Editing a nanobody against a Burkholderiaceae CdiI protein

The surface covered by the nanobody was largely helical, with a few loop residues, and mixed acidic side chains with aromatic and small nonpolar ones. It belonged to a CdiI immunity protein domain-containing protein from Burkholderiaceae.

Target sequence: MIDESEYPEFHVLFGAYLNQDSEYWGETVDEIVSCFKRDSSPEEIQATLAEIDKFKKETAENLDEIFSETYGFNFDPILWGYTTESFFEELRRLLRE

Starting nanobody sequence: EVQLVESGGGVVQPGGSLRLSCAASGFTIRFYAMSWVRQAPGKGPEWVSSIIAGRGVILYADSVKGRFTISRDNSKNTLYLQMNSLRPEDTALYYCAKEALFSVRAQYSSQGTLVTVSS

Folding the sequences together gives this model.
Amino acid sequence: MIDESEYPEFHVLFGAYLNQDSEYWGETVDEIVSCFKRDSSPEEIQATLAEIDKFKKETAENLDEIFSETYGFNFDPILWGYTTESFFEELRRLLRE
Amino acid sequence: EVQLVESGGGVVQPGGSLRLSCAASGFTIRFYAMSWVRQAPGKGPEWVSSIIAGRGVILYADSVKGRFTISRDNSKNTLYLQMNSLRPEDTALYYCAKEALFSVRAQYSSQGTLVTVSS
Repeated sequence: MIDESEYPEFHVLFGAYLNQDSEYWGETVDEIVSCFKRDSSPEEIQATLAEIDKFKKETAENLDEIFSETYGFNFDPILWGYTTESFFEELRRLLRE
Repeated sequence: EVQLVESGGGVVQPGGSLRLSCAASGFTIRFYAMSWVRQAPGKGPEWVSSIIAGRGVILYADSVKGRFTISRDNSKNTLYLQMNSLRPEDTALYYCAKEALFSVRAQYSSQGTLVTVSS
């Protein structure tokens, strides 16, 4: 349902970093996102931040359901101690550091 | 539907070269991490190489560094593995995978392409 061209930065993040192989990068979301940032340009980091805002706005009350349907195979925030909302807030914080 | 079709395998002498192709359909490879995985007779699957699209990050298993090169051609939606200085230990069925970097659990199944290195 999500057009693959609308969220290219999320595809990289959840397809290569926060996925089943995330232990290659680190043990915590913080450590894994640090690797994602190291491999990203400033423009790509800003685009990722914009995709968070876009995804939350477009999904509204259905945030948890749509996130799970789209990226849940790769990454389930609950298994890491987050809700979808709290994960996005942590992600935003980490990307801005 | 997502499909991955591998080709380019064959029988080659030690020290020889082969180039594997993985034609993708149902998704656009430039948006995703892509990997090569191999499975030798009687062994479990082994990660070979990955390319993280959009970031320019390329990773190799230690056993193939310096001999294998992963690449892609986005206009043909195709992933490649150039294998040089082949050894008998490289004999395996080779698969490409979408988004499964080091895990052998892929979201699809494919037949792979067989590489046999023997004198």

Binding was never measured, and all structures and outcomes described here were computed predictions. Residues were numbered sequentially along each chain, without an antibody numbering scheme. Each design was made by editing the best nanobody so far, termed the baseline, and its edits were discarded unless it outperformed that baseline.

1. Isoleucine 58 was changed to threonine and glutamine 107 to glutamate. Ile58 had no stable target contact, while Gln107 rested against target Phe73. The design underperformed the baseline in silico. Neither new residue held a contact, and binder Thr28 and Phe31 lost their hold on target Glu4, although Phe31 gained target His11. Added negative charge may have suited this acidic target poorly.

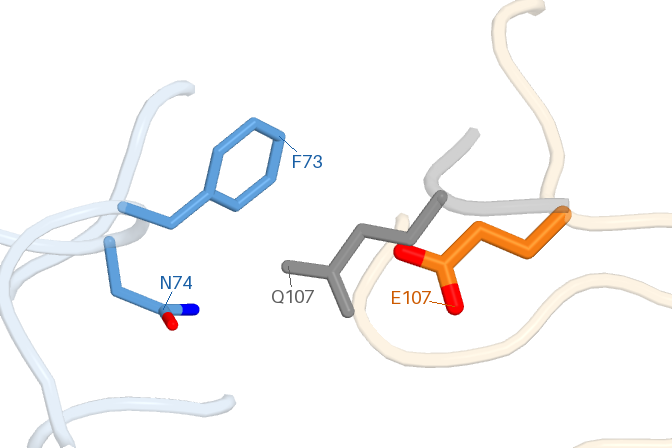
Glutamine 107 to glutamate near target Phe73 and Asn74, with the old side chain gray, the new one orange and target residues blue. Each close-up shows one of several predicted models, with close polar atoms joined by dashes; the discussion ignores those that don't recur across predictions.

2. The edits were phenylalanine 31 to histidine and leucine 101 to methionine. Phe31 had covered target Glu4, Ser5 and Pro8, and Leu101 had met target Ala16 and Asp21. In silico, the pair underperformed. His31 only grazed target His11, Met101 kept Asp21 but not Ala16, and binder Thr28 lost its hydrogen bonds to Glu4. Reduced packing at either site could have been responsible.

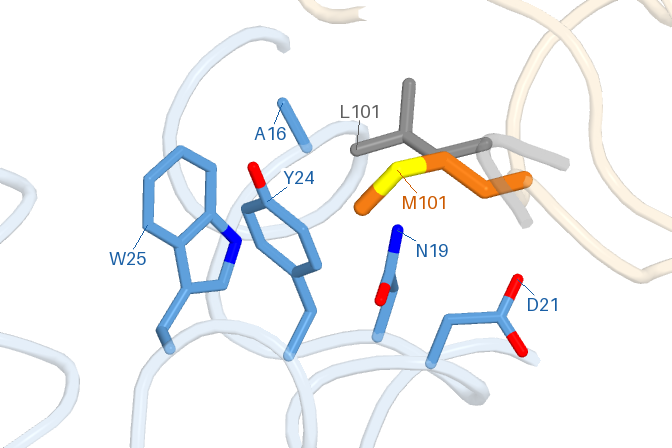
Leucine 101 to methionine, with target Ala16, Asp21, Tyr24 and Trp25.

3. Serine 103, whose backbone hydrogen-bonded to target Asp21, was changed to lysine, and glutamine 107, beside target Phe73, to tryptophan. This design underperformed in silico. Lys103 added a salt bridge to target Glu23 and a hydrogen bond to the backbone of target Gln20. These gains were apparently outweighed, as Trp107 found no steady partner and binder Thr28 and Phe31 released target Glu4.

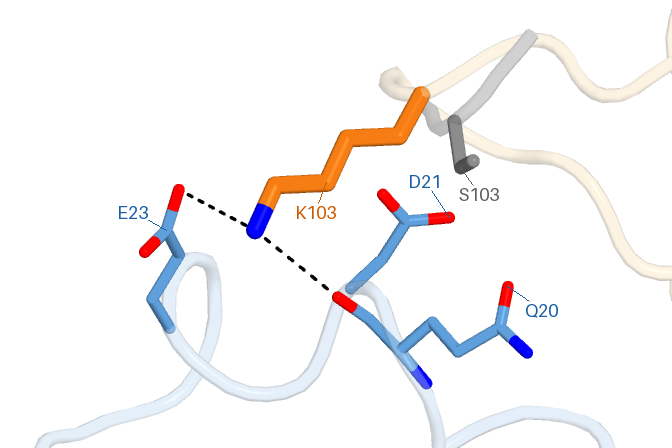
Serine 103 to lysine, with target Gln20, Asp21 and Glu23.

4. Isoleucine 52 to methionine was paired with serine 103 to lysine. Ile52 had nestled among target Ala16, Tyr17 and Trp25, and Ser103 had bonded to target Asp21. The result underperformed by a wide margin in silico. The nanobody could not be placed reliably, so its contacts were unknown. A longer, unbranched methionine may have fitted the hydrophobic patch poorly, but its effect was not isolated.

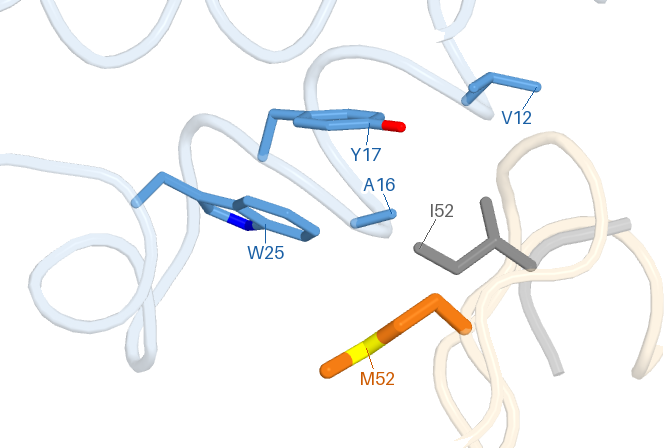
Isoleucine 52 to methionine, with target Val12, Ala16, Tyr17 and Trp25.

5. Alanine 53 was changed to proline and valine 104 to glycine. Ala53 had just reached target Val12, and Val104 had no lasting contact. The design outperformed the baseline in silico, and both edits were carried forward. Pro53 packed against Val12, while Gly104 remained unengaged. Binder Ser103 gained another hydrogen bond to target Asp21, and binder Arg55 lost its packing with target Ser40. Proline may have filled a gap, or glycine may have let its loop settle.

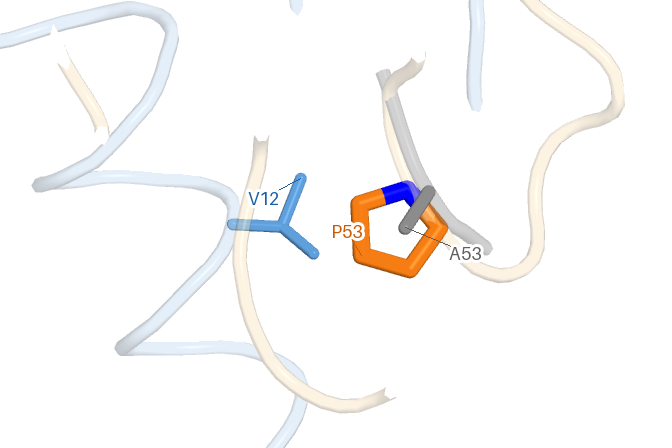
Alanine 53 to proline, beside target Val12.

6. This design combined tyrosine 32 to lysine with glutamine 107 to isoleucine. Tyr32 had hydrogen-bonded to target Glu4 and lain against target His11, while Gln107 had touched target Phe73. It underperformed severely in silico. No dependable binding arrangement emerged. One possibility was that a flexible lysine, despite its complementary charge, could not stand in for the ring and hydroxyl of tyrosine.

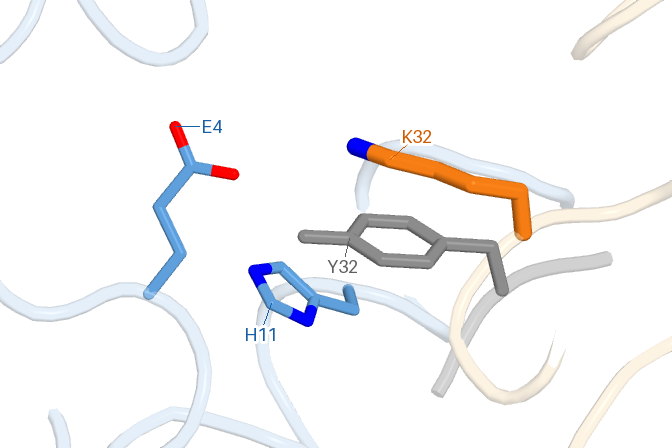
Tyrosine 32 to lysine, with target Glu4 and His11.

7. Alanine 33, lightly touching target Gly15 and Ala16, was edited to leucine, and glutamine 107, on target Phe73, to proline. In silico, the design greatly underperformed. Leu33 pressed against Ala16, but Pro107 made no stable contact, and binder Thr28 and Phe31 came away from target Glu4. Extra bulk against the helix, or a backbone constrained by proline, may have shifted the nanobody.

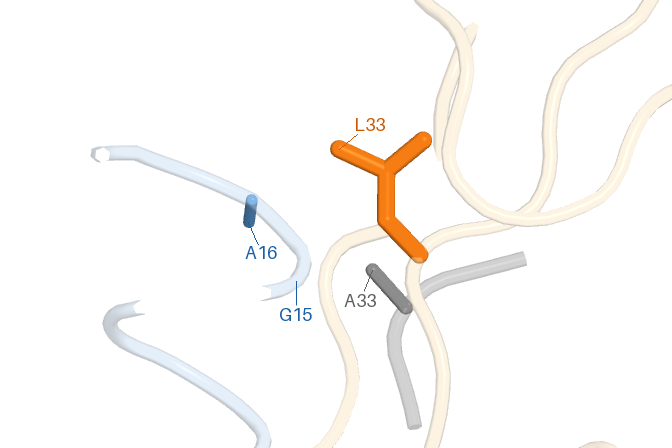
Alanine 33 to leucine, with target Gly15 and Ala16.

8. Phenylalanine 31 was changed to arginine and arginine 55 to lysine. Phe31 had lain across target Glu4, Ser5 and Pro8. Arg55 had formed salt bridges with target Glu9 and Glu44, hydrogen-bonded to target Ser40 and packed along target Val12 and Phe36. The combination underperformed heavily in silico. The complex was too uncertain to assign contacts. Since lysine preserved the charge at 55, the loss of a hydrophobic side chain at 31 seemed the likelier cause.

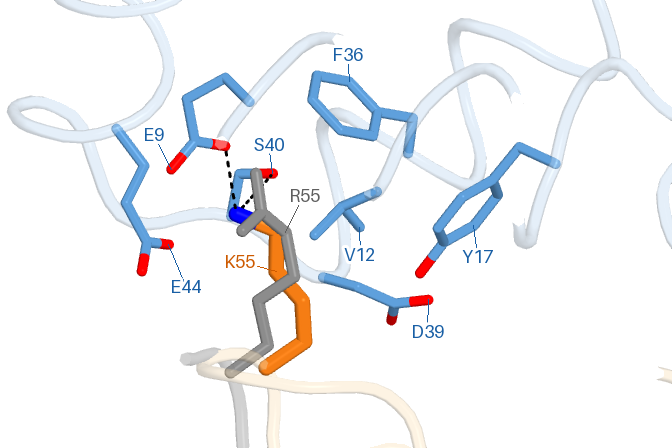
Arginine 55 to lysine, with target Glu9, Val12, Phe36, Ser40 and Glu44.

9. The edits were leucine 59 to aspartate and alanine 106 to valine. Leu59 had brushed target Tyr24 and Trp25, and Ala106 had brushed target Phe73. The baseline far outperformed this design in silico. The prediction gave no trustworthy placement. A carboxylate would plausibly be costly to bury beside two aromatic rings, although valine could also have contributed.

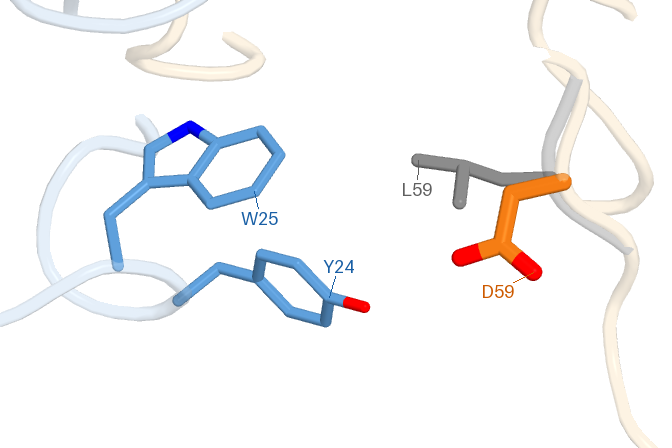
Leucine 59 to aspartate, overlaid on the baseline pose, with target Tyr24 and Trp25.

10. Tyrosine 32 was edited to phenylalanine and arginine 55 to threonine. Tyr32 had hydrogen-bonded to target Glu4, and Arg55 had paired with target Glu9 and Glu44. The design underperformed sharply in silico. Its position on the target was unresolved. The edits removed a hydroxyl and a positive charge that had both served target carboxylates, and either loss might explain the result.

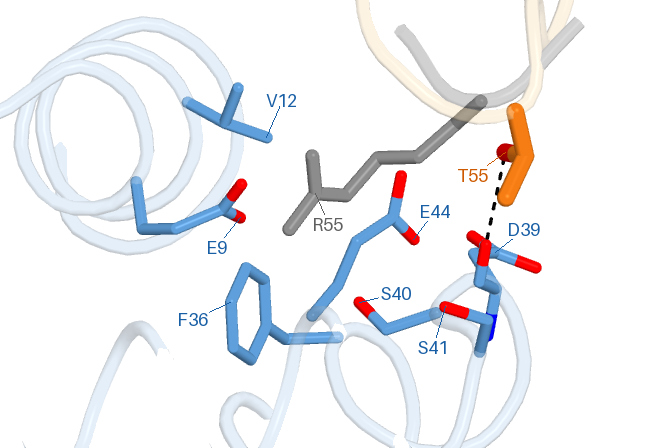
Arginine 55 to threonine, with target Glu9, Val12, Phe36, Ser40 and Glu44.

11. Tyrosine 32 to threonine accompanied arginine 105 to proline. Tyr32 had engaged target Glu4 and His11, and Arg105 had hydrogen-bonded to the backbone of target Gln20. In silico, these edits underperformed by a large margin. Thr32 scarcely reached His11, Pro105 had no steady partner, and binder Thr28 and Phe31 lost Glu4. Threonine was probably too short to replace tyrosine, though proline may have added to the loss.

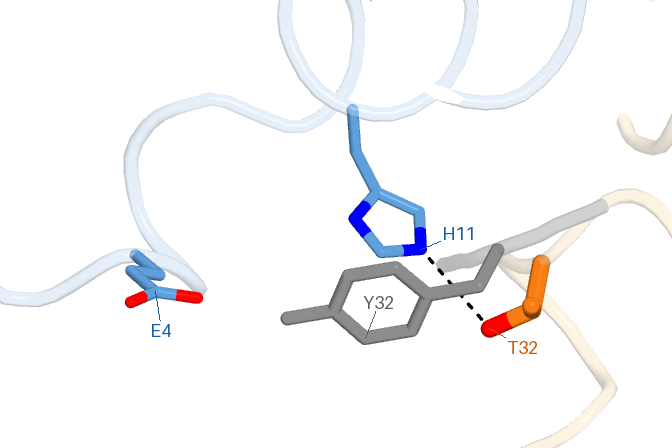
Tyrosine 32 to threonine, with target Glu4 and His11.

12. Tyrosine 32, against target Glu4 and His11, was changed to asparagine, and serine 103, doubly hydrogen-bonded to target Asp21, to lysine. The design strongly underperformed in silico. Asn32 only skimmed His11, and Lys103 lay against Asp21 with just the backbone bond remaining. Binder Ala33 gained packing with target Ala16, but binder Thr28, Phe31 and Pro53 each lost a contact. The loss of either hydroxyl, or of the ring, may have loosened the interface.

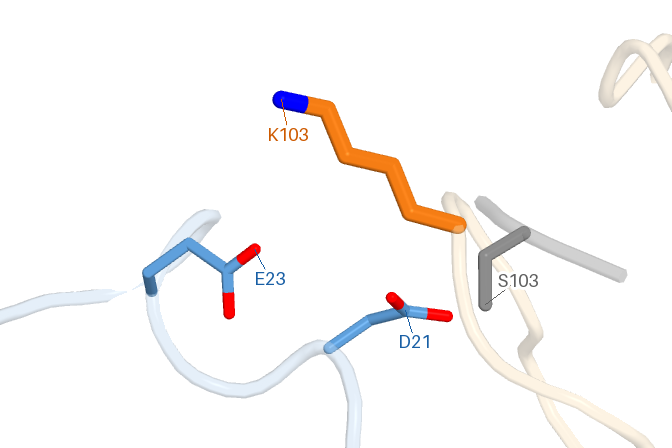
Serine 103 to lysine, with target Asp21 and Glu23.

13. Phenylalanine 31 was changed to leucine and leucine 101 to histidine. Phe31 had covered target Glu4, Ser5 and Pro8, while Leu101 had packed against target Ala16 and Trp25 and bonded through its backbone to target Asp21. The design far outperformed the baseline in silico and replaced it. Leu31 kept only Glu4, and His101 merely grazed Asp21. However, binder Ala100 gained a backbone-to-backbone hydrogen bond with target Gly15 and packing against Ala16. Binder Tyr32 also gained a bond to target His11, while binder Glu99 lost one to target Asn19. The benefit may have come from better seating of these neighbors, and neither edit could be credited alone.

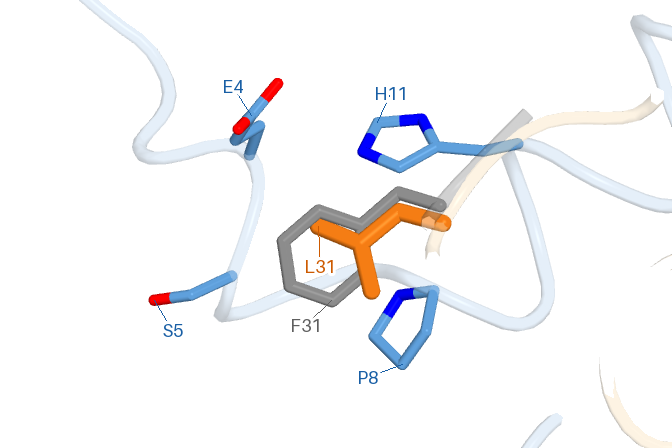
Phenylalanine 31 to leucine, with target Glu4, Ser5, Pro8 and His11.

14. The edits were phenylalanine 27 to aspartate and glutamate 99 to leucine. Phe27 had made marginal contact with target Glu4, whereas Glu99 had rested on target Gly15 and hydrogen-bonded to target Asn74. In silico, the pair underperformed drastically. No reliable complex was obtained. Leucine could not supply that hydrogen bond, and aspartate may have disturbed the loop carrying binder Thr28 and Tyr32.

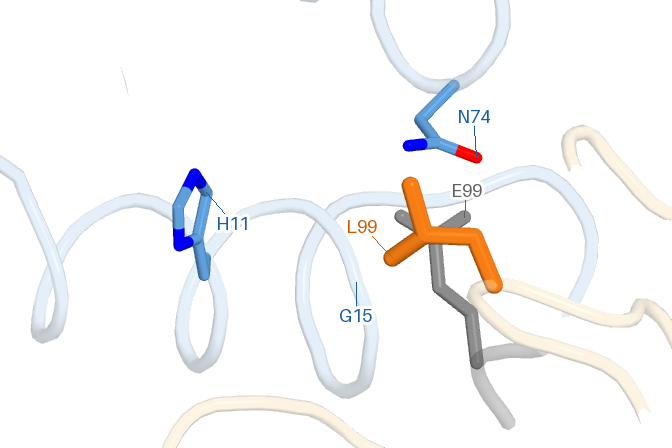
Glutamate 99 to leucine, with target His11, Gly15 and Asn74.

15. Isoleucine 52, set among target Ala16, Tyr17 and Trp25, was changed to valine, and serine 103, bonded to target Asp21, to threonine. This design greatly underperformed in silico. Thr103 retained both hydrogen bonds, but Val52 made only glancing contact with target Val12 and Ala16, and binder Leu59 lost target Tyr24. The contacts suggested that valine, one carbon smaller, underfilled the hydrophobic patch.

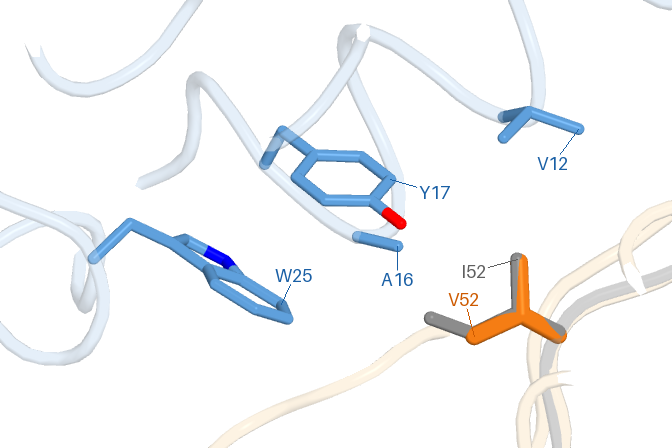
Isoleucine 52 to valine, with target Val12, Ala16, Tyr17 and Trp25.

16. Leucine 59 to isoleucine was combined with histidine 101 to lysine. Leu59 had leaned on target Tyr24 and Trp25, and His101 had lightly touched target Asp21. The result underperformed by a wide margin in silico. Ile59 kept both aromatic partners, and Lys101 had faint contacts with target Asp21, Phe73 and Asn74. These small differences did not explain the outcome.

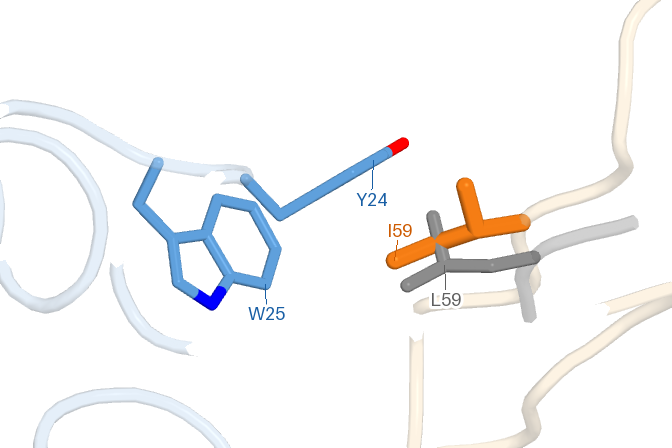
Leucine 59 to isoleucine, with target Tyr24 and Trp25.

17. Arginine 105 and glutamine 107 were each changed to glutamate. Arg105 had no persistent contact in this baseline, and Gln107 had rested on target Phe73. The design underperformed severely in silico. Its binding geometry remained uncertain. The net charge fell by three units, so repulsion from the acidic target was a plausible cause.

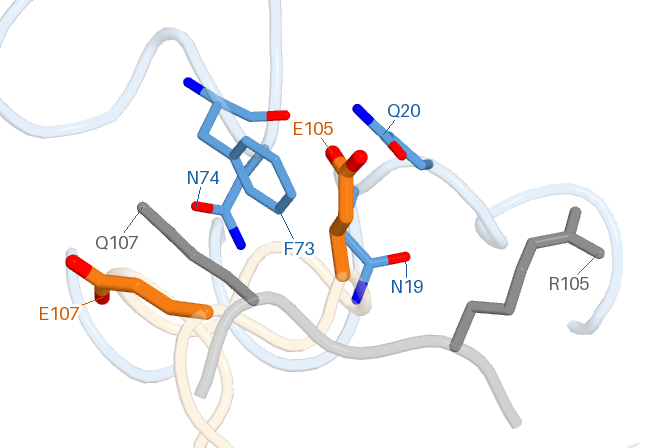
Arginine 105 and glutamine 107 to glutamate, overlaid on the baseline pose, with target Asn19, Gln20, Phe73 and Asn74.

18. Leucine 31 was edited to tyrosine and arginine 55 to lysine. Leu31 had touched target Glu4, and Arg55 had engaged target Glu9, Val12, Phe36, Asp39, Ser40 and Glu44. The design outperformed the baseline in silico, and both edits were kept. Tyr31 reached target Ser5 as well as Glu4, while Lys55 preserved both salt bridges and the Ser40 hydrogen bond. Binder Tyr32 lost its bond to target His11, and binder Gln107 left target Phe73. Broader packing at 31 may have helped, although the edits were not separated.

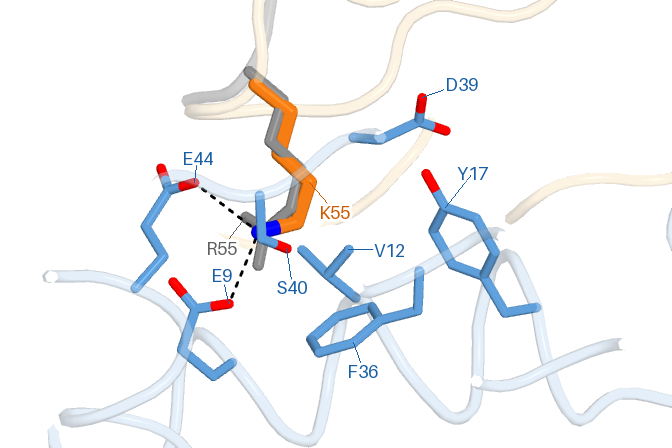
Arginine 55 to lysine, with target Glu9, Val12, Phe36, Asp39, Ser40 and Glu44.

Design 18 was the best overall. It far outperformed the starting nanobody in silico, with a confidently predicted interface, and differed from it by Tyr31, Pro53, Lys55, His101 and Gly104.

Final nanobody sequence: EVQLVESGGGVVQPGGSLRLSCAASGFTIRYYAMSWVRQAPGKGPEWVSSIIPGKGVILYADSVKGRFTISRDNSKNTLYLQMNSLRPEDTALYYCAKEAHFSGRAQYSSQGTLVTVSS

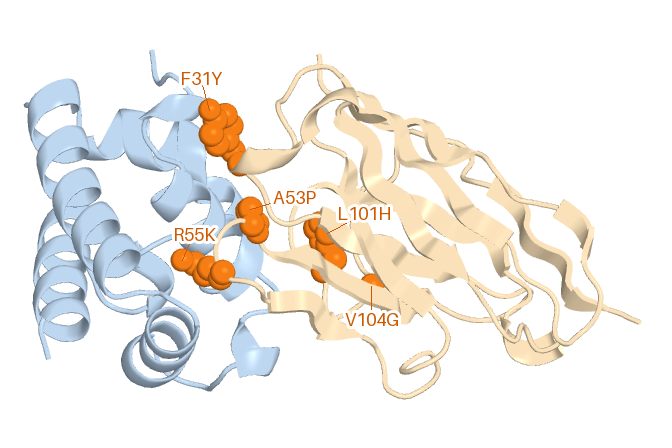
The final complex, with the target pale blue, the nanobody pale orange and side chains that differ from the start as orange spheres.

The predictions favored a binder that met the target's carboxylates with hydrogen bonds and positive charge. Binder Thr28 and Tyr32 held target Glu4, and binder Ser103 and the Phe102 backbone held target Asp21. A long cationic side chain at binder position 55, either arginine or lysine, bridged target Glu9 and Glu44. Nonpolar packing came from binder Ile52 on target Ala16, Tyr17 and Trp25, binder Pro53 on target Val12, and binder Leu59 and Phe102 on target Tyr24 and Trp25. Binder Glu99 and Ala100 sat against target Gly15 and Ala16, while leucine or tyrosine suited binder position 31.

The predictions disfavored designs that replaced binder Tyr32 or Ile52, enlarged Ala33, made position 99 nonpolar, put histidine or arginine at 31, or added acidic residues. Positive charge was no general remedy, since every design with lysine at 32, 101 or 103 underperformed. Because edits always came in pairs, these preferences remained inferences, but they pointed toward preserving the polar anchors and fitting the hydrophobic patch closely.